Design notes: a nanobody against a bacterial alpha-L-rhamnosidase C-terminal domain protein

The nanobody covers a face built mostly of β-strands, where a greasy patch is bordered by charged side chains. The target is the alpha-L-rhamnosidase C-terminal domain-containing protein from Bacteria; the sequence used may be one domain of it. Binding was judged entirely by computer, from a model's rating of each interface, so structures and outcomes alike are computed, not measured.

Target sequence: MVRRSHTYVLALNELWSGEFESEPYEVSWAGEALIFVRTLWSEGLETAQARVQISPDGVHWCDEGSIVELVPAPGMTFQRVDRFGGWLRLAGTLPAGASVKAIAYVVAKE

Starting nanobody sequence: QVQLQESGGGLVQPGGSLRLSCAASGRIFSDNGMSWFRQAPGKEREFVAVAFSDDGSTFYADSVQGRFTVSRDDAKNTVYLQMNSLKPEDTAVYYCAIIRSSRSRNGRPYWGQGTQVTVSS

The two are predicted to dock like this:
């Protein structure tokens, strides 16, 4: 059986600094997903990560436990997640003085 | 250090098929994702497919779903991409990549040098 898949954009050329969060997307139809983060440019970045967060309602969030490493520009990383419910997003906190411009997206499948 | 070597690219007519191979050597993470990306001239490198070692799970980009099949031979540390029903839009350099597939440890993929696939009549 061919599984359906769909790509959602979590961040499009967004500037992240300090505390950040991506757009949330409802993915209750999916069983697995890949989350990609591409770093277009960066300043002051040493070691940082985005945390995968899940939510039942798009409002109240908890950490799912997976991370996506934020690498200095130019760079890309991706991470698989498969234990989630209704909603996904990325969230994190960058060190003082650090910033990144990012593209992030999710490839979800049934 | 991981070394990746792609092979199997070439020229094919629309509707045709190709099978790409990528052999990995060196120290390879036991839990990994072996993957394919592609880059057309003037465009950004884009994800094509990945196969994970731990449970055999596979993912495909929307544009190749149903036409391409990724598979692995772990005895040979090799990932394959079977490309069927090829279209001119599939023309690109295809890159193999391997990434650690740990939930709490993630990092930059290791990349191969690429193999050219050209779909033209």
């Amino acid at each position: 059986m061919v599984r359906r898949s769909h790509t959602y954009v979590l961040a499009l050329n967004e500037l992240w600094s300090g505390e950040f969060e991506s757009e949330p997307y409802e993915v209750s139809w999916a069983g697995e997903a890949l989350i990609f983060v591409r770093t277009l440019w960066s300043e002051g970045l040493e070691t940082a990560q985005a945390r995968v967060q899940i939510s039942p309602d798009g409002v109240h969030w908890c950490d799912e436990g997976s991370i996506v490493e934020l690498v200095p520009a130019p760079g890309m990383t991706f991470q698989r997640v498969d234990r989630f419910g209704g909603w996904l997003r990325l969230a994190g906190t960058l060190p003082a003085g650090a910033s990144v411009k990012a593209i992030a997206y999710v490839v979800a499948k049934e | 250090q991981v070394q990746l070597q792609e092979s199997g690219g070439g020229l094919v007519q629309p509707g045709g098929s190709l099978r790409l191979s990528c052999a990995a050597s060196g120290r390879i993470f036991s839990d990994n994702g072996m993957s394919w990306f592609r880059q057309a001239p003037g465009k950004e490198r884009e994800f094509v497919a990945v196969a994970f070692s731990d449970d055999g799970s596979t993912f495909y980009a929307d544009s190749v779903q149903g036409r391409f099949t990724v598979s692995r031979d772990d005895a040979k540390n090799t990932v394959y991409l079977q490309m069927n029903s090829l279209k001119p839009e599939d023309t690109a350099v295809y890159y193999c990549a391997i990434i650690r597939s740990s939930r709490s440890r993630n990092g930059r993929p290791y990349w191969g040098q690429g193999t050219q696939v050209t779909v033209s009549s």

Residues are numbered sequentially along each chain, not by an antibody scheme. On the target, L34, F36, M76 and F78 form the greasy patch. R38, R80 and K109 bring positive charge nearby, E32 and E69 negative charge.

In the starting model, the nanobody's framework residues F37 and F47 lay on the greasy patch, and E44 formed a salt bridge with target R38. In CDR2, F52 packed against L34 and R80, F59 covered E32, A33, L34 and K109, and D54 and D55 formed salt bridges with R80. In CDR3, I99 rested on F78, R108 on V71, and the backbone of S102 hydrogen-bonded to Q79. Each step below was made on the running best, the best-ranked design so far.

Step 1. The substitution was G107->R, in CDR3. Its predicted effect was strongly negative, and the running best stayed as it was. G107 had only brushed target E69 and T77. With arginine there, the model found no placement it could trust, even though E69 carries the opposite charge. The likely reason is size: glycine has no side chain, and arginine has a long one.

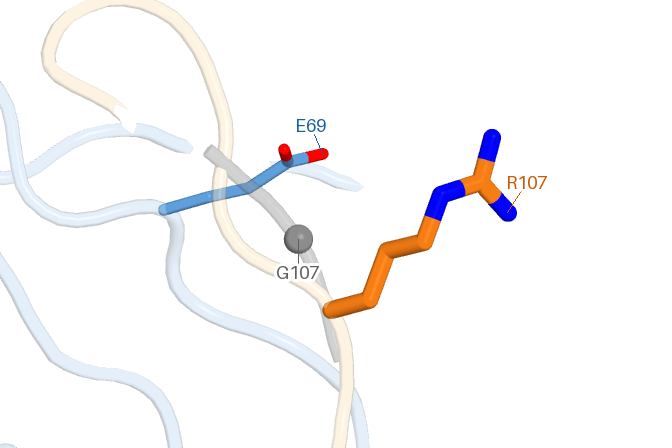
Close-up of G107->R near target E69, with the old side chain in gray, the new one in orange and the target in blue. These views use one predicted model apiece and draw its polar contacts as dashes; the text goes by what most predictions agree on, which may be fewer bonds.

Step 2. R108->Y, also in CDR3, ranked far lower than the running best in the computed comparison and was not kept. R108 had packed on target V71; Y108 came with no reliable pose, so its own contacts cannot be read. Tyrosine lacks arginine's positive charge, which may matter with the acidic E69 close by.

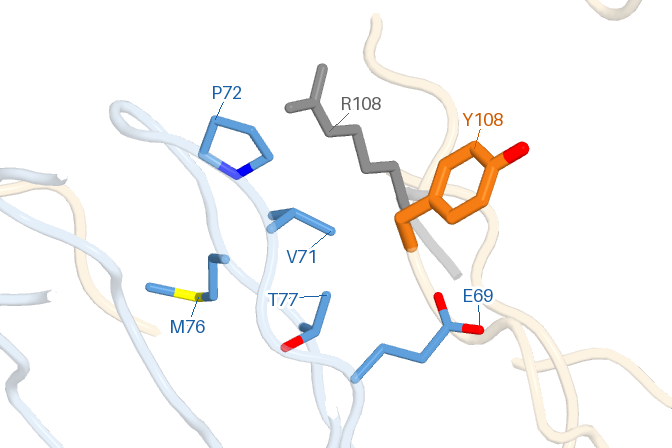
Close-up of R108->Y with target residues E69, V71, P72, M76 and T77.

Step 3. S35->R/F52->L/S57->L/G107->L was computed to be highly unfavorable, so the running best was unchanged. S35 in CDR1 had lightly touched target F78, F52 had packed on L34 and R80, S57 had sat loosely near E32, R80 and K109, and G107 had touched E69 and T77. The combined variant gave no dependable placement. One plausible problem is S57->L, which sets a greasy side chain among charged ones, but the four changes cannot be separated.

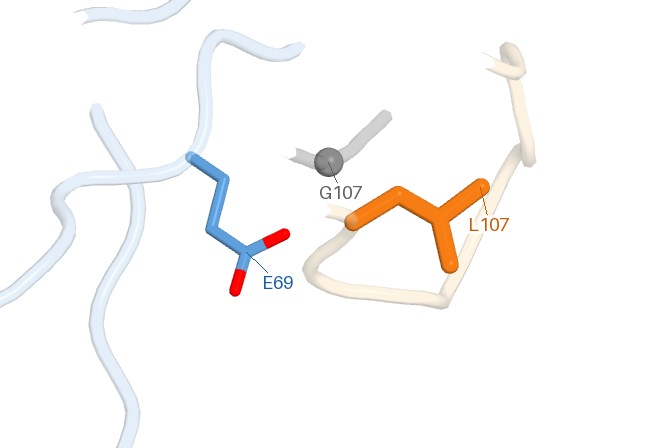
Close-up of G107->L near target E69, with the variant laid onto the earlier design's pose.

Step 4. S57->D/I99->L/R105->S/N106->Q gave a predicted gain and became the running best, so all four were carried forward. D57 formed a salt bridge with target R80, though it also sat near the like-charged E32. L99 packed on F36 as well as F78. Position 105 had no steady contact before or after, and the light touch at 106 moved from E69 to V71. D62 gained packing on T7, while D54 and D55 lost their salt bridges with R80. A negative charge at 57 plausibly suits the basic R80, but no single change can be credited.

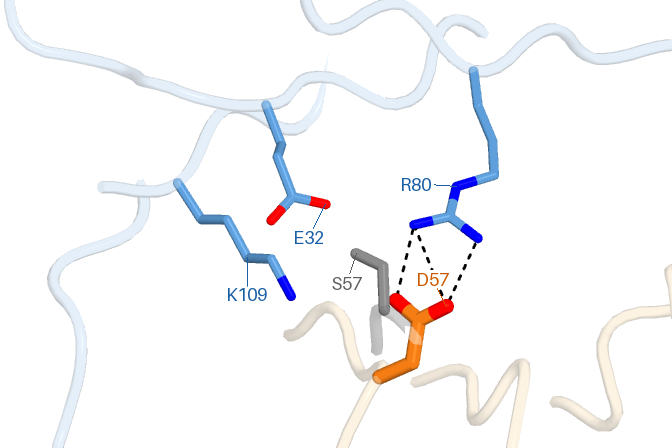
Close-up of S57->D with target residues E32, R80 and K109.

Step 5. R100->L/S102->N/S105->R ranked higher than the running best by prediction and replaced it, with all three substitutions kept. Position 100 still only grazed target F78, and 102 had no steady contact either way. The visible change was at 105, where serine had touched nothing lasting. R105 packed on R80 despite their like charges, formed a salt bridge with D82, and made backbone hydrogen bonds to Q79 and R80. R108 also gained a salt bridge with E69 and packing on T77. Arginine's charge and length fit these new contacts, although the three changes were not tested apart.

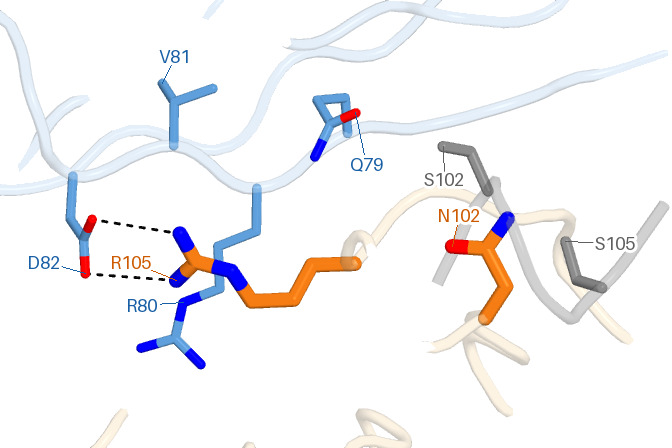
Close-up of S105->R and S102->N with target residues Q79, R80, V81 and D82, the old binder laid onto the new pose.

Step 6. For Q106->K, the predicted effect was strongly negative, and the running best kept its glutamine. Q106 had packed on target I67 and Q79; K106 left both and only grazed E69, without a salt bridge. Elsewhere, Q65 lost S5, S101 lost F78 and R108 lost T77. Lysine's charge is probably less at home than neutral glutamine beside the greasy I67.

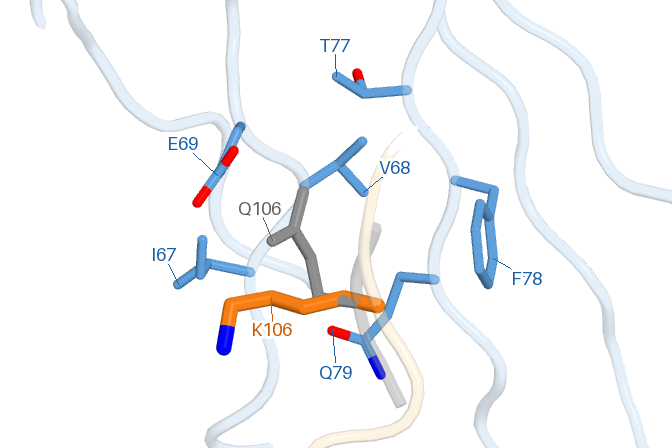
Close-up of Q106->K with target residues I67, V68, E69, T77, F78 and Q79.

Step 7. P109->L was computed to be favorable, ranking higher than the running best and taking its place. P109 had packed on target M76 alone. L109 covered F36, M76, T77 and F78, and its backbone hydrogen-bonded with that of M76. D54 and D55 regained their salt bridges with R80, and Q65 moved from S5 to V2, while D62 lost its contacts with T7. As the only change, leucine can be credited with the predicted gain, probably because its greasy side chain suits this patch.

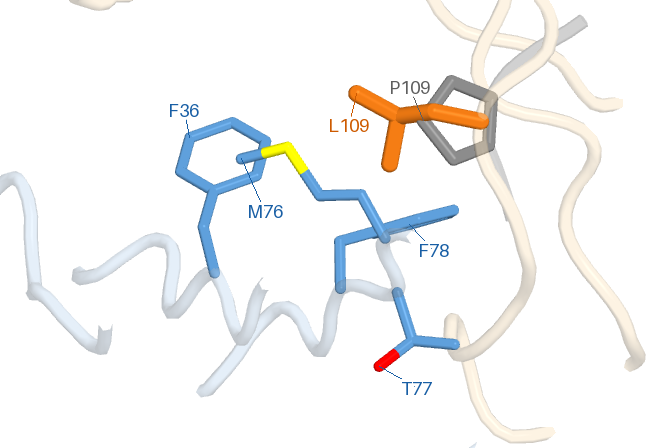
Close-up of P109->L with target residues F36, M76, T77 and F78.

Step 8. D57->S/L100->R/Q106->K/L109->P brought a large predicted loss and was set aside. The salt bridges from D57 to target R80 and K109 gave way to one hydrogen bond from S57 to R80. K106 packed on E69 instead of I67, V68 and Q79, and P109 kept only M76. Position 100 again just grazed F78. Backbone hydrogen bonds from S104 and R105 to Q79, and from R105 to R80, also disappeared; F52 gained F78. Losing the negative charge at 57 may have contributed, but the shares are unknown.

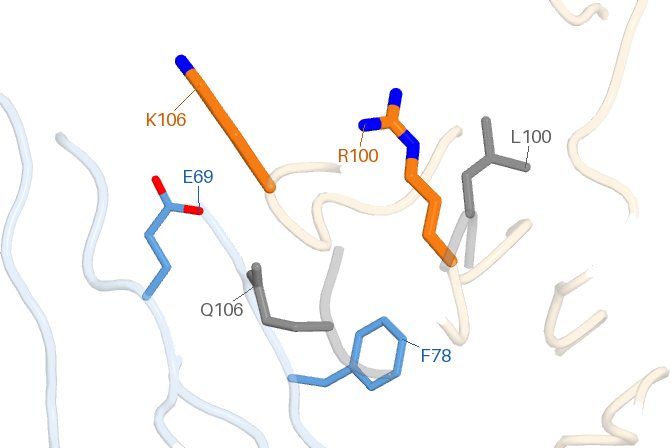
Close-up of Q106->K and L100->R with target residues E69 and F78, the old binder laid onto the new pose.

Step 9. D57->E/L99->I/S101->G/R105->E ranked far lower in the prediction, leaving the running best in place. D57 had bridged to target R80 and K109, L99 had packed on F36 and F78, S101 had touched F78 lightly, and R105 had held Q79 and R80. None of the replacements was placed with confidence. Glutamate at 57 keeps the charge, so charge alone cannot account for the result, and the contacts do not show which change mattered.

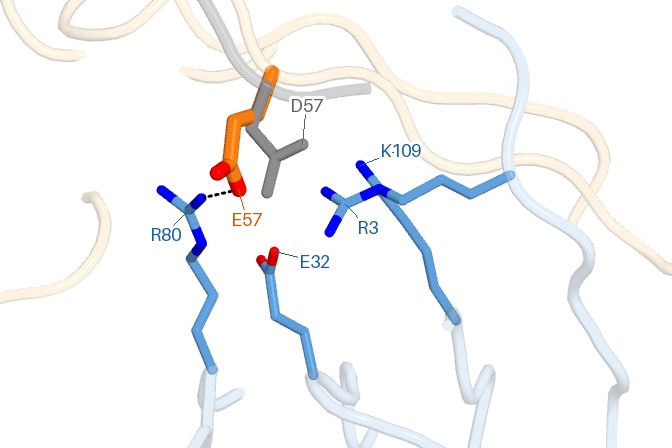
Close-up of D57->E with target residues R3, E32, R80 and K109.

Step 10. L100->T/Q106->K/R108->K was predicted to be highly unfavorable, and nothing was carried forward. L100 had made only light contact with target F78, Q106 had packed on I67, V68 and Q79, and R108 had bridged to E69 while packing on V71 and T77. The variant's pose was too uncertain to show what replaced these. As before, a charged lysine at 106 may sit poorly beside I67 and V68, but the trial does not isolate it.

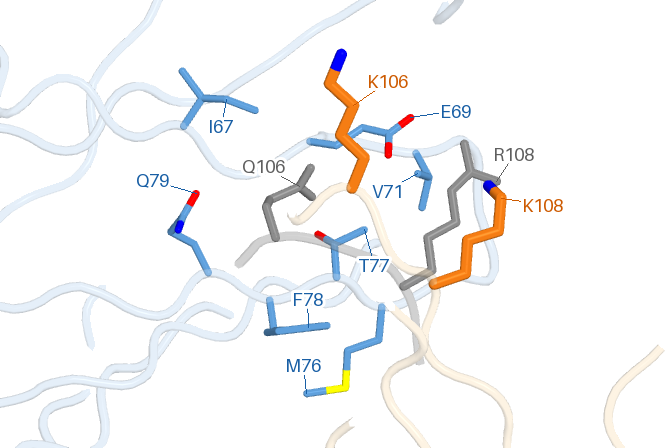
Close-up of Q106->K and R108->K with target residues I67, E69, V71, M76, T77, F78 and Q79, the variant laid onto the earlier design's pose.

Step 11. With F52->R/D57->Q/R105->T, the predicted effect was again strongly negative, and the running best stood. F52 had packed on target L34 and R80, D57 had bridged to R80 and K109, and R105 had held Q79 and R80. No trustworthy arrangement emerged for the new side chains. Adding a positive charge at 52 and removing a negative one at 57 probably suits the basic R80 badly, though the blame cannot be divided.

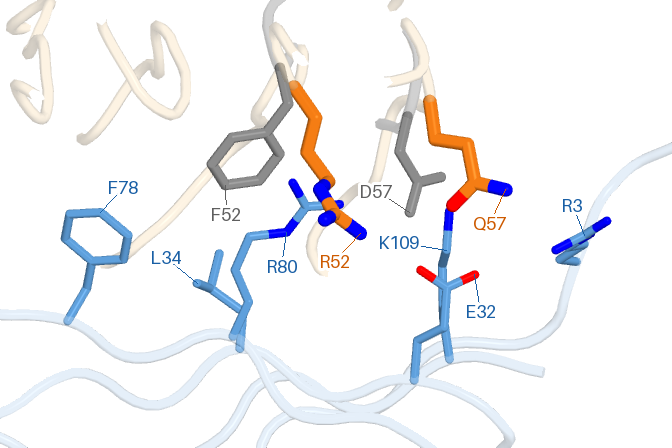
Close-up of F52->R and D57->Q with target residues R3, E32, L34, F78, R80 and K109, the variant laid onto the earlier design's pose.

Step 12. D57->S/L99->R/Q106->K/L109->P ranked far below the running best by computation and was dropped. It removed the acid facing target R80 and K109, the leucine on F36 and F78, the glutamine on I67, V68 and Q79, and the leucine spanning F36, M76, T77 and F78. The model could not place the result reliably. Charged arginine is a doubtful match for the greasy F36 and F78, but it was one change among four.

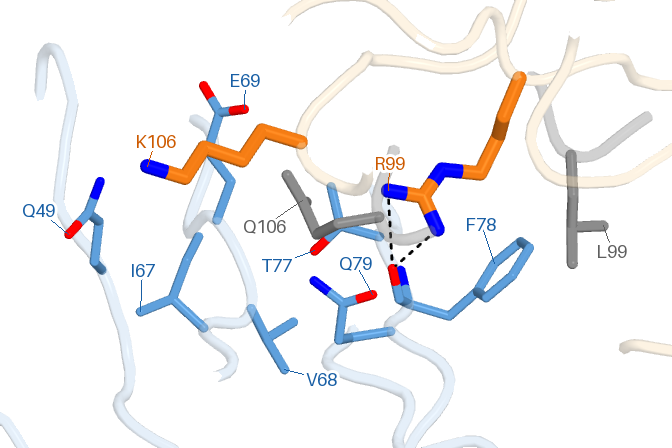
Close-up of Q106->K and L99->R with target residues Q49, I67, V68, E69, T77, F78 and Q79.

Step 13. D57->Y, made alone, carried a large predicted loss, so D57 stayed. The aspartate had formed salt bridges with target R80 and K109 while tolerating nearby E32. Y57 had no confident placement. Tyrosine has no negative charge to offer those two basic residues, which is the likeliest reason.

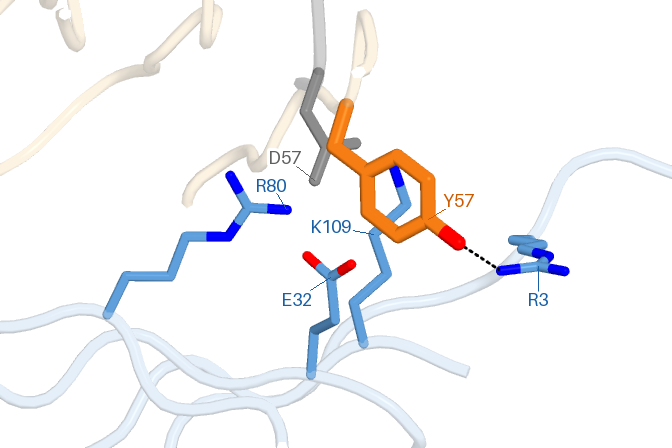
Close-up of D57->Y with target residues R3, E32, R80 and K109.

Step 14. G107->A was computed to be highly unfavorable against the running best, which kept its glycine. G107 had shared a backbone hydrogen bond with target F78. A107 lost it and only skimmed E69, T77 and F78. Farther away, E44 lost packing on I103, D57 its salt bridge with R80, and Q65 its contact with V2. Alanine adds very little, so there may be almost no room for a side chain here.

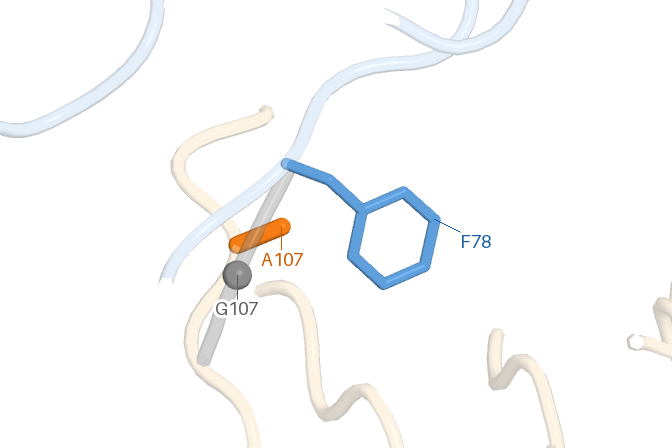
Close-up of G107->A with target residue F78.

Step 15. F59->L/L100->I/R108->N ranked far lower in the model's view and was not adopted. L59 kept target L34, V107 and K109 but lost E32 and A33. I100 still barely met F78. N108 gave up the salt bridge with E69 and kept only loose contact with V71, M76, T77 and F78. L99 gained L34, while D54 and D55 lost R80 and D57 lost K109. Uncharged asparagine cannot replace arginine's salt bridge, a probable but unisolated part of the loss.

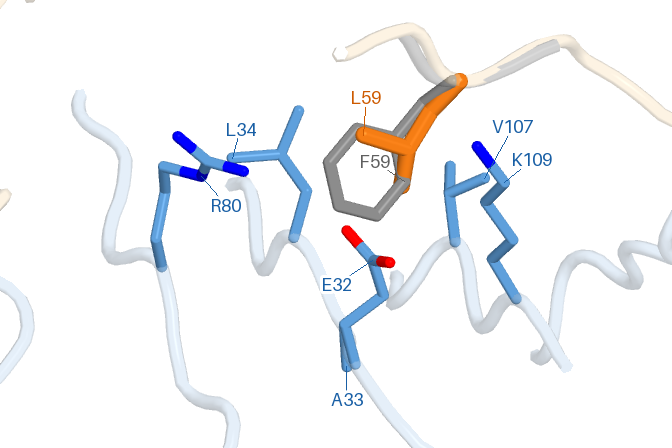
Close-up of F59->L with target residues E32, A33, L34, R80, V107 and K109.

Step 16. G107->E had a strongly negative predicted effect, and the running best was retained. The backbone hydrogen bond between G107 and target F78 vanished, and E107 found no steady partner. S104 lost its backbone hydrogen bond to Q79 and R105 its backbone bond with R80, while F52 gained F78. The added side chain itself is the likely trouble.

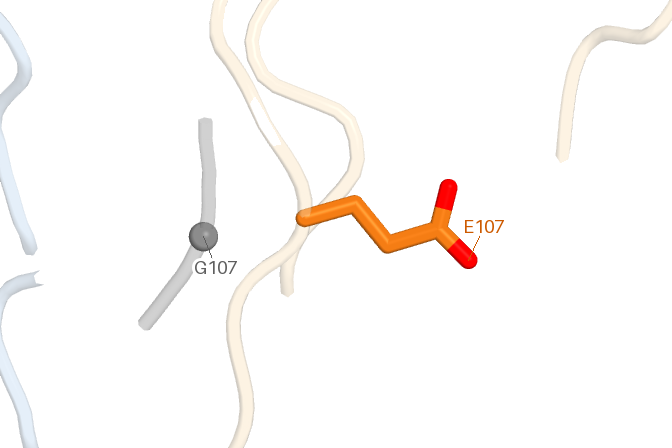
Close-up of G107->E, the old binder laid onto the new pose, with no target residue close enough to be drawn.

Step 17. F52->M produced a large predicted loss, and F52 was kept. Both side chains packed on target L34 and R80. D62 gained a side-chain hydrogen bond to the backbone of T7, but D54 lost its salt bridge with R80. Methionine lacks phenylalanine's aromatic ring, which may matter beside R80, yet the contacts alone do not explain so large a drop.

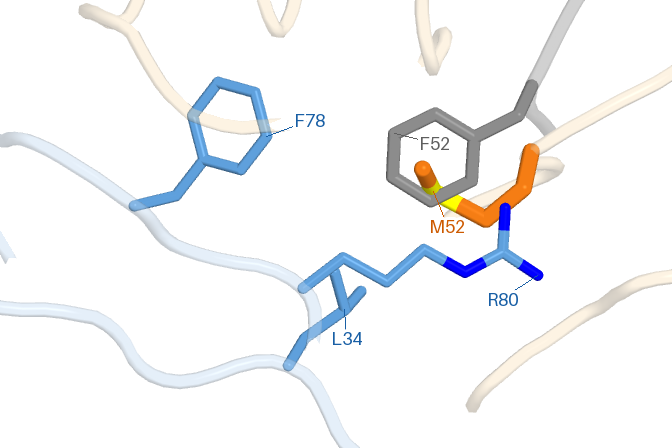
Close-up of F52->M with target residues L34, F78 and R80.

Step 18. D55->E/L99->I/R105->N/G107->L was predicted to rank far lower, and the running best did not change. D55 had bridged to target R80, L99 had packed on F36 and F78, R105 had held Q79 and R80, and G107 had paired with the backbone of F78. The new pose was unreliable. A bulky leucine at 107 is a likely contributor, given the single changes already tried there, but its share is unknown.

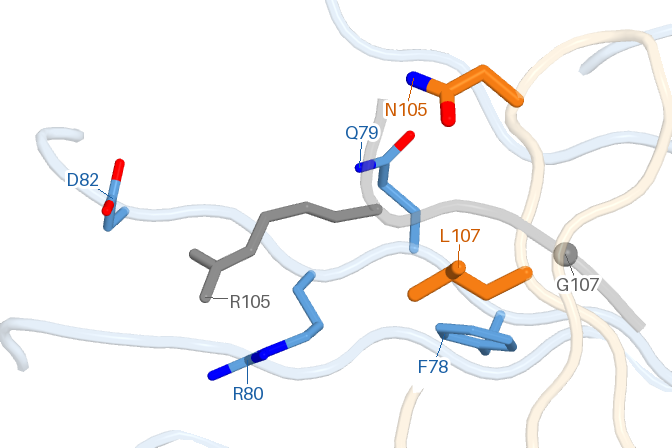
Close-up of R105->N and G107->L with target residues F78, Q79, R80 and D82, the variant laid onto the earlier design's pose.

Step 19. F52->L/F59->E/L99->Y/L109->I was computed to be far less favorable than the running best and was rejected. F52 had packed on target L34 and R80, F59 on E32, A33, L34, V107 and K109, L99 on F36 and F78, and L109 on F36, M76, T77 and F78. No confident pose showed what became of these contacts. Glutamate at 59 would bring a negative charge towards E32, a plausible but unseparated problem.

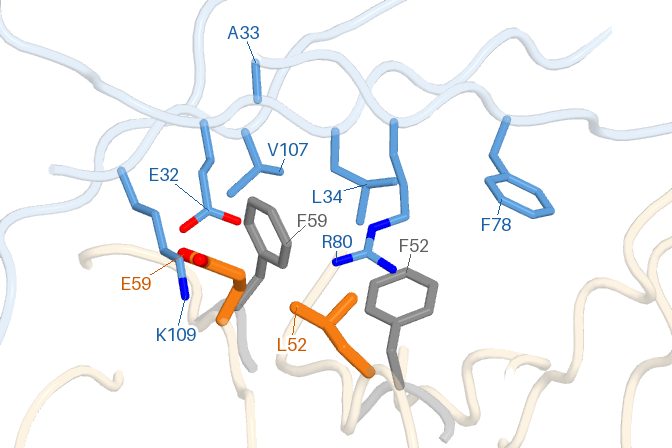
Close-up of F59->E and F52->L with target residues E32, A33, L34, F78, R80, V107 and K109, the variant laid onto the earlier design's pose.

The overall best was therefore the design from step 7, which ranked far higher than the start by prediction. It differed by S57->D, I99->L, R100->L, S102->N, N106->Q and P109->L; position 105 had returned to its original arginine.

Final nanobody sequence: QVQLQESGGGLVQPGGSLRLSCAASGRIFSDNGMSWFRQAPGKEREFVAVAFSDDGDTFYADSVQGRFTVSRDDAKNTVYLQMNSLKPEDTAVYYCAILLSNRSRQGRLYWGQGTQVTVSS

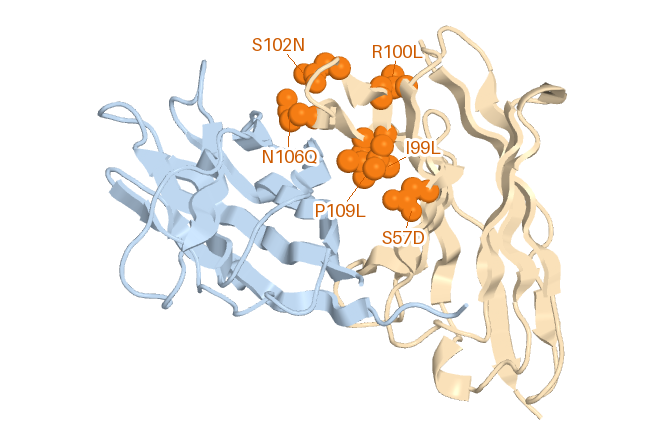
The whole final complex, with the target in pale blue, the binder in pale orange and the side chains that differ from the start as orange spheres.

What this target wants from a binder

The predictions favor greasy side chains over the patch formed by target L34, F36, M76 and F78. Leucine at 109 has the clearest support, since it beat proline as a single change. Leucine at 99 covers F36 and F78, but its alternatives were tried only in combinations. Phenylalanine is favored at 52, where even methionine alone ranked far lower. F59 looks useful beside L34 and V107, with less certainty because it never changed alone. F37 and F47 support the same patch but were not tested.

Around the patch, the predictions favor charge that complements the target. Aspartate at 57 faces R80 and K109, and replacing it with tyrosine alone was strongly unfavorable; glutamate failed only within a combination. D54 and D55 can also bridge to R80. Arginine at 108 pairs with E69, and arginine at 105 holds Q79 and R80, though the evidence at 105 comes entirely from combined changes.

Two CDR3 positions call for restraint. Glycine is strongly favored at 107: arginine, alanine and glutamate each failed alone in the predictions, so any side chain there is best avoided. At 106, neutral glutamine suits I67, V68 and Q79, whereas lysine ranked far lower alone and in every combination that contained it. An opposite charge nearby, as at E69, was not enough to rescue a side chain that did not fit.